Nanobody variants against an MmcQ/YjbR family protein

The target is an MmcQ/YjbR family DNA-binding protein from Alphaproteobacteria: MIRATVNAICKSMPSAELTDPWGGGHDTWKIGGKMFASIGSMGGGVAVKCATVQDALHLEDMFGWPRAPYFHRSWVFVPLDTDEAELRHRIEISLAIIRASLTAKLRGTLESNPPQ

The starting nanobody, numbered sequentially along its chain: QVQLVESGGGLVQPGGSLRLSCAASGFSPGEFGDYPMGWFRQAPGQGLEAVAAIGGDGGTTYYADSVKGRFTISRDNSKNTLYLQMNSLRAEDTAVYYCAALDGFFPDELKDVEYWGQGTLVTVSS

Folding the sequences together gives this model.
């Protein structure tokens, strides 16, 4: 199953955690509490983060991969029928970006709380 | 340098309406539209609750079950402004309401918030 292949890739990532924030049918993979990959309930693709909005737009232009509708414009929706090596590559890029943001976030300590 | 400033809170009777606004500043031109936006609230003695969220282009929305049919989230990207229309208000809607710019919107996952507003108090009381 193509969905299972994506989940196996994500499960293999260091400290990756699976969640289902919408109550069924979603596979949302996190590192340090932040999402790096998400498969929606309707299937068909995995949302992953790109380094920039321009990178995401470039992938949309090149491959027809649409933007991820619940995410910042730097996220793209990669179809699950995409080659496994490309899926792994895109998930690894997303993980690296999100992991790097955790380092900055840890120095901030309060990003999950509203200002008092 | 990005700031989100909420307004429109106040005292209102049960069954009444309020419209909250969130003015964003510090974004580069067009950048506001890159962010999904959300409204969160915190009632006295309670944890933070996601209320509603809207995608960057305004086409995709989410609502908590407790507010569906009563609240409407919207945005105007030309004005860098997010809105929450709150109708049929109930005492349990009393809370400080926060605007947030999101990396992705998951109602129970506050760690994906990039920028928070300072909050505006809504009090629903007889």
């Amino acid at each position: 199953m193509i969905r299972a292949t994506v989940n196996a890739i994500c499960k293999s990532m260091p400290s990756a955690e699976l969640t289902d924030p919408w109550g069924g049918g979603h596979d949302t993979w996190k590192i340090g509490g932040k999402m790096f990959a998400s498969i929606g309930s309707m299937g068909g693709g995995v949302a992953v983060k790109c380094a920039t909005v321009q990178d995401a737009l470039h992938l949309e232009d090149m491959f027809g991969w649409p933007r991820a509708p619940y995410f910042h414009r730097s996220w793209v929706f990669v179809p699950l029928d995409t080659d496994e090596a490309e899926l792994r590559h895109r998930i690894e890029i997303s993980l690296a970006i999100i992991r790097a943001s955790l380092t900055a976030k840890l120095r901030g300590t309060l990003e999950s709380n509203p200002p008092q | 340098q990005v700031q989100l400033v909420e307004s429109g809170g106040g005292l209102v009777q049960p069954g009444g309406s309020l419209r909250l606004s969130c003015a964003a500043s510090g974004f580069s031109p067009g950048e506001f539209g890159d962010y999904p936006m959300g409204w969160f609230r915190q009632a006295p003695g309670q944890g933070l609750e996601a209320v509603a969220a809207i995608g960057g282009d305004g086409g995709t929305t989410y609502y908590a079950d407790s507010v569906k049919g009563r609240f409407t989230i919207s945005r105007d990207n030309s004005k860098n402004t997010l809105y929450l229309q709150m109708n049929s208000l109930r005492a349990e809607d009393t809370a400080v309401y926060y605007c947030a710019a999101l990396d992705g919107f998951f109602p129970d996952e506050l760690k994906d918030v990039e920028y928070w507003g300072q909050g505006t108090l809504v009090t629903v009381s007889s």

All structures and binding outcomes here are computed predictions, not laboratory measurements.

1. The binder bearing D34S+P36K+D112A is predicted to stick to the target far worse than the starting design, which remains the baseline. In the baseline's CDR1, D34 forms a main-chain hydrogen bond with target R73, and P36 rests against target Y70, F71 and H72; D112 in CDR3 makes little contact. The candidate cannot be placed reliably, so its contacts are unknown. A charged lysine may suit that aromatic patch poorly, but its effect is not isolated.

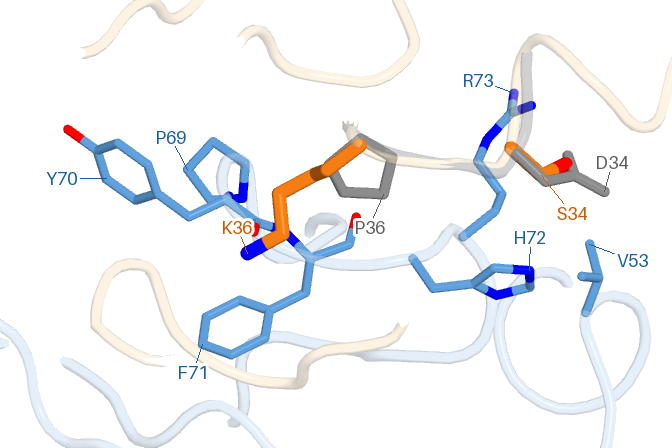
P36K+D34S, superimposed on the baseline pose near target Y70, F71, H72 and R73, with old side chains gray, new ones orange and target residues blue. Only one of the repeated predictions is pictured each time, with dashes for its possible hydrogen bonds; the text follows the consensus of the predictions, so the two can differ.

2. Given D34I, the candidate is expected to fall short of the baseline in binding the target. Like aspartate, isoleucine lies against target H72 and R73 and keeps the main-chain hydrogen bond to R73. The contacts therefore do not explain the loss. The edit is dropped.

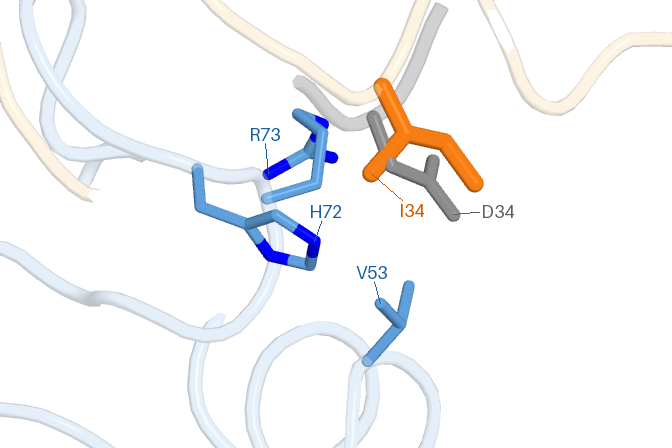
D34I beside target V53, H72 and R73.

3. On this prediction, L102D+F105I+L110T in CDR3 would leave binding about the same, so the baseline stands. Binder D102 gains a salt bridge to target K34 while binder E114 loses its own. I105 gives up phenylalanine's packing and backbone hydrogen bond with target Y70, but binder P107 and D108 now reach target W22 and P21, respectively. Position 110 has no lasting contact either way. Gains and losses may cancel.

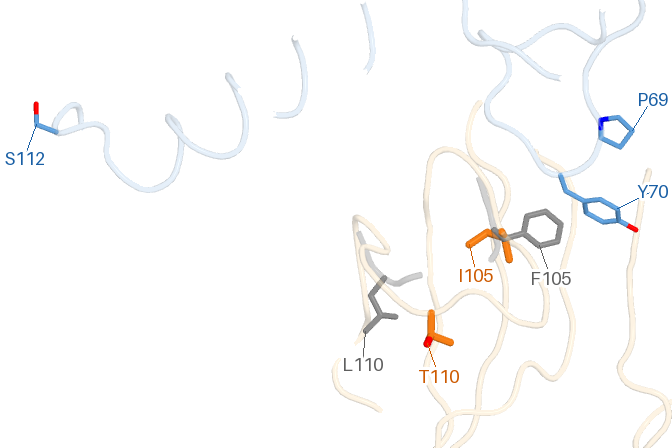
F105I+L110T with target P69, Y70 and S112.

4. Relative to the baseline, F106A+D112E in CDR3 is predicted to strongly favor complex formation. Binder F106 lies against target M35 and F71, whereas the small A106 meets P21 and W22, and binder P107 joins it on W22. The longer E112 reaches target K34 and M35 and hydrogen-bonds to the M35 backbone. The loop appears to fit better, despite losing the salt bridge from binder E114 to target K34. Either edit could contribute, and both enter the baseline.

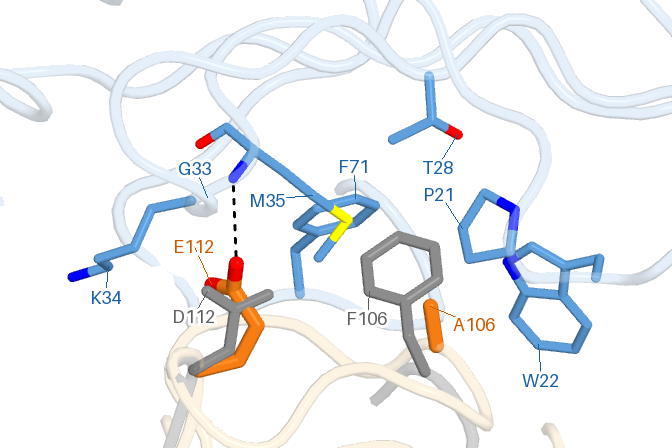
F106A+D112E among target P21, W22, K34, M35 and F71.

5. The D34G+Y35D+G55S candidate is predicted to lose much of its affinity and is set aside. In the baseline, binder D34 and Y35 both touch target H72, while G55 in CDR2 only grazes target P69. No dependable arrangement emerges for the new complex. Removing an aromatic ring and adding a flexible glycine may loosen CDR1, though serine at 55 could also matter.

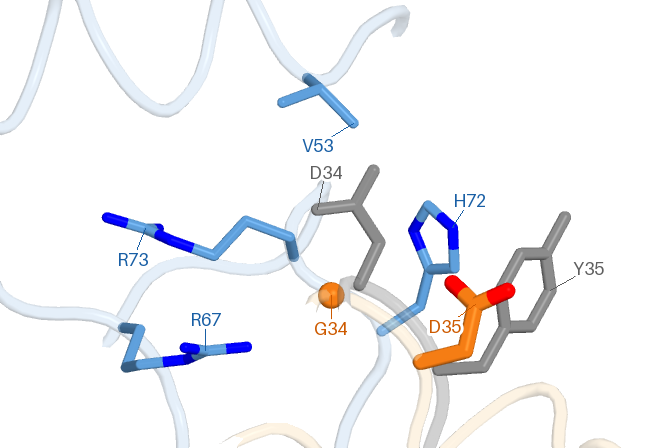
D34G+Y35D, superimposed on the baseline pose near target V53, R67, H72 and R73.

6. The binder bearing F105S sticks far worse than the baseline in the prediction. The CDR3 phenylalanine contacts target W22 and Y70 and forms a backbone hydrogen bond with Y70. Serine instead sits by target W22, M35 and F71, without that bond, and the packing of binder D103, A106 and P107 also suffers. New hydrogen bonds elsewhere apparently do not compensate. Since isoleucine is tolerated in candidate 3, albeit in a different loop sequence, hydrophobic bulk may be what matters. F105 stays.

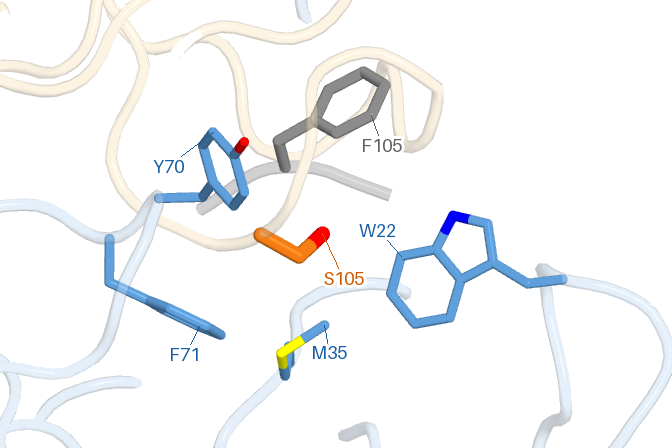
F105S with target W22, M35, Y70 and F71.

7. Given K111N, the candidate is expected to surpass the baseline in binding the target. The CDR3 lysine leans on target G33 and has a backbone hydrogen bond to target K105. Asparagine replaces these with a hydrogen bond to the G33 backbone, while binder E112 stops packing against target K34. Removing a long, positive side chain near two target lysines plausibly eases repulsion. N111 joins the baseline.

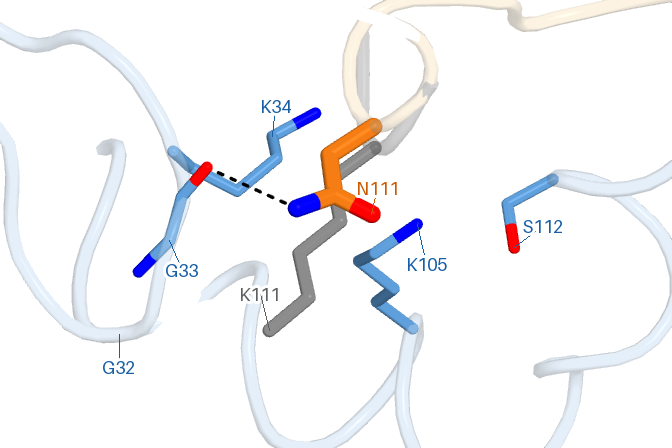
K111N near target G33, K34 and K105.

8. On this prediction, G56P+G104F would make binding weaker. Both glycines make scant contact, whereas P56 in CDR2 reaches target R73 and F104 in CDR3 reaches target W22, M35 and F71. However, binder Y62 and F105 lose target W22, and binder D108 loses its backbone bond to target P21. The added ring may displace better interactions, although the proline could share responsibility. Neither edit is kept.

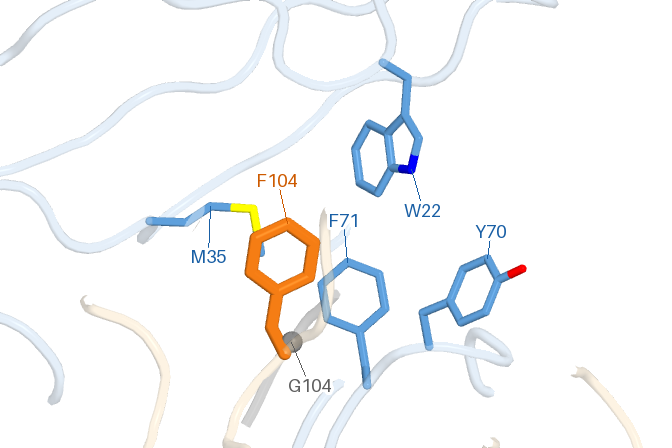
G104F among target W22, M35, Y70 and F71.

9. Relative to the baseline, L102S seems to leave modelled complex formation about unchanged, and it is not adopted. Leucine and serine alike only brush target H72, suggesting that this CDR3 side chain contributes little. Peripheral contacts shift without evident cost, including the loss of packing between binder framework residues L48 and Y98 and target P114.

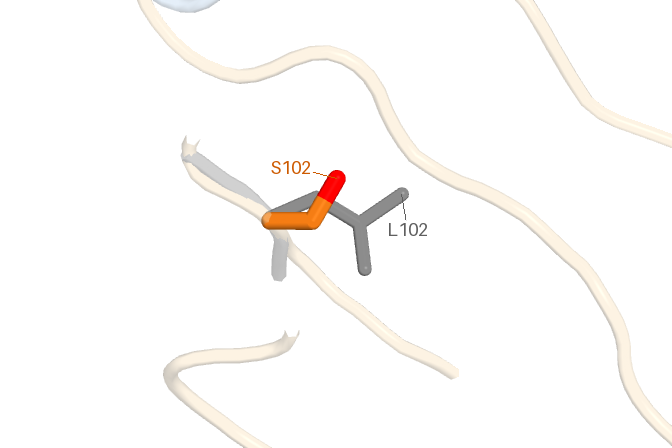
L102S, with no target residue close enough to be drawn.

10. The G56A+V113A candidate is expected to keep roughly the affinity of the baseline, which stays in place. A56 in CDR2 touches target R73, and binder D34 gains a salt bridge to that arginine. In CDR3, position 113 goes from marginal contact to none that persists, and E109 loses packing against target P21 and K30. An extra salt bridge need not bring a net gain.

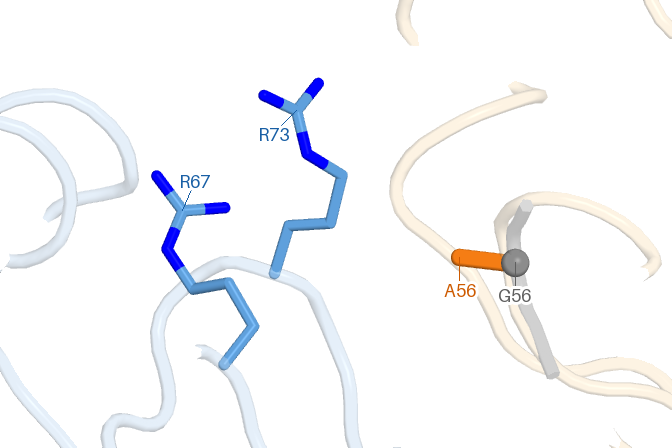
G56A beside target R67 and R73.

11. The binder bearing A106I is computed to stick far worse than the baseline. Alanine fits against target P21 and W22, but isoleucine contacts target F71 instead, and binder Y62, F105 and P107 all lose their hold on W22. This single edit suggests that a bulky residue at 106 keeps the binder from gathering around the tryptophan, consistent with candidate 4. A106 is retained.

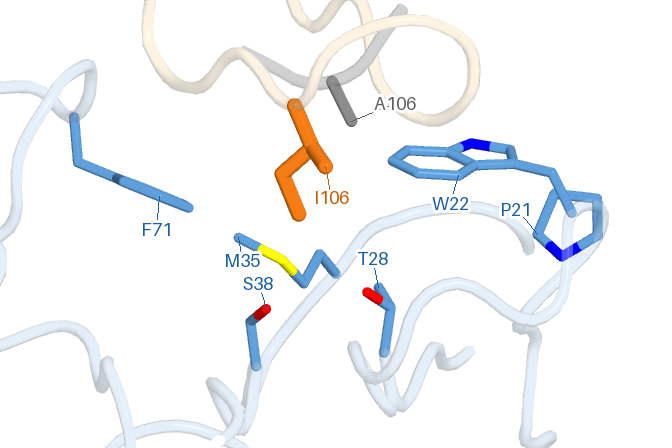
A106I with target P21, W22, M35 and F71.

12. Given D34Y+D108H+E109D, the candidate is expected to bind better than the baseline. In CDR1, Y34 preserves the contacts with target H72 and R73 and adds the hydrophobic V53. In CDR3, H108 keeps the backbone bond to target P21 and adds packing against W22, while the shorter D109 retains the salt bridge to target K30. Binder D57 also gains a salt bridge to target R67. The two new rings may extend the packed surface, but no edit can be credited alone. All three enter the baseline.

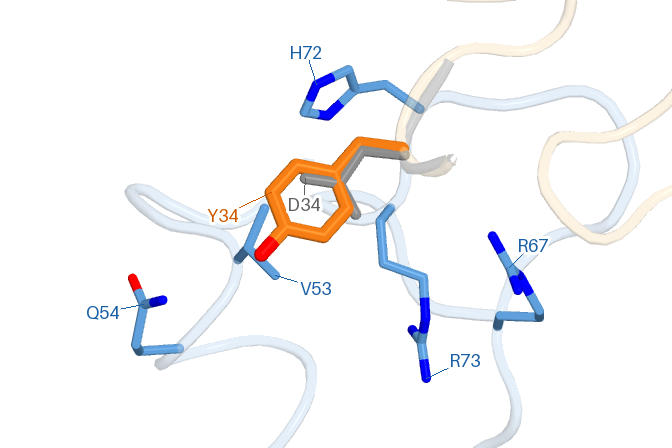
D34Y near target V53, R67, H72 and R73.

13. On this prediction, F105M+A106F would make binding much weaker, so the baseline holds. Binder M105 keeps the interactions with target Y70 but loses W22, and F106 returns to target M35 and F71. Binder Y62 also loses target W22, and binder H108 separates from target P21. The resemblance to candidate 11 points to bulk at 106, though methionine may add to the loss.

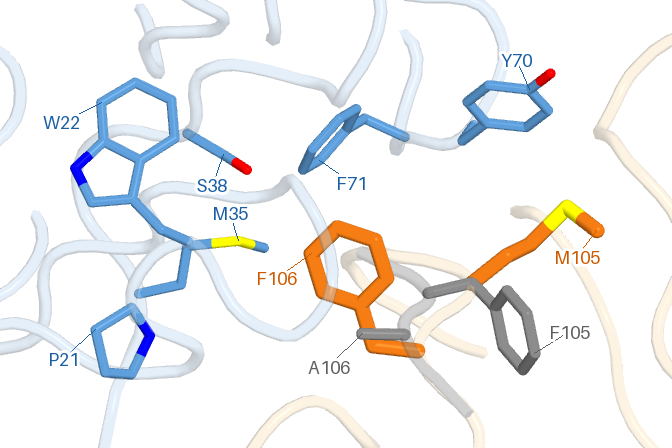
F105M+A106F among target P21, W22, M35, Y70 and F71.

14. Relative to the baseline, G55R+E114Y is predicted to strongly disfavor complex formation. Both original residues hardly reach the target. R55 in CDR2 now hydrogen-bonds to the backbone of target P69 and touches Y70, while Y114 in CDR3 bonds to target K49 and touches H72. Meanwhile binder P36 loses target Y70, and binder D57 loses its salt bridge to target R67. Arginine may crowd this region, but the two effects cannot be separated. Both edits are dropped.

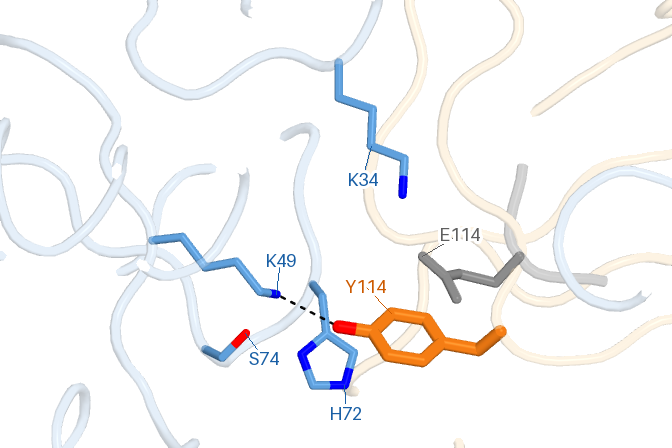
E114Y near target K34, K49, H72 and S74.

15. The N111D candidate is predicted to keep about the baseline's affinity, and N111 stays. Aspartate loses the hydrogen bond to the backbone of target G33 and only skims G33, K34 and K105. That bond thus seems dispensable, and the gain in candidate 7 may owe more to removing lysine.

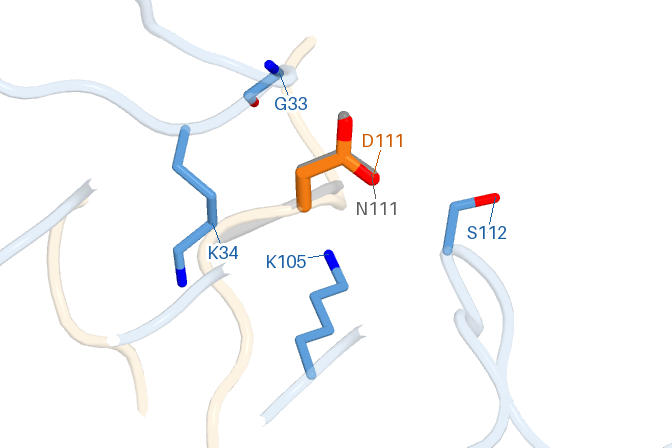
N111D near target G33, K34, K105 and S112.

The best design overall is candidate 12, which carries D34Y+F106A+D108H+E109D+K111N+D112E and is predicted to bind far better than the start: QVQLVESGGGLVQPGGSLRLSCAASGFSPGEFGYYPMGWFRQAPGQGLEAVAAIGGDGGTTYYADSVKGRFTISRDNSKNTLYLQMNSLRAEDTAVYYCAALDGFAPHDLNEVEYWGQGTLVTVSS

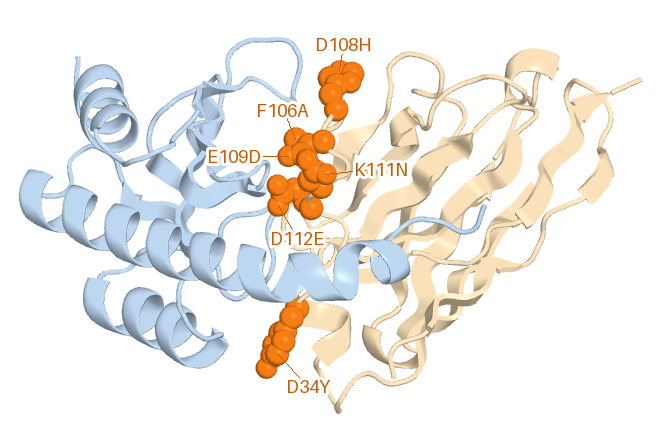
The whole final complex, with the target pale blue, the binder pale orange and side chains that differ from the start as orange spheres.

The predictions favor a binder that holds both the target's R67 to W75 stretch and its P21 and W22 loop. Along the first, binder Y34, Y35 and P36 supply rings for packing, while the acidic D57 and D103 pair with target R67 and nearby K49. A large hydrophobic residue at binder 105, best supported as phenylalanine, links target Y70 to W22. Position 106 favors a small side chain, apparently letting binder Y62, F105, P107 and H108 gather around W22.

Further along CDR3, the predictions favor an acid at 109 facing target K30, asparagine or aspartate over lysine at 111, and glutamate at 112 reaching target M35, although the edits at 109 and 112 appear only in combinations. Binder position 102 is tolerant. The predictions argue against bulk at 106, serine at 105 and isoleucine at 34, and, less certainly, against replacing binder Y35, P36, G55 or G104. Added contacts are a poor trade when they disturb the packing around target W22 and Y70.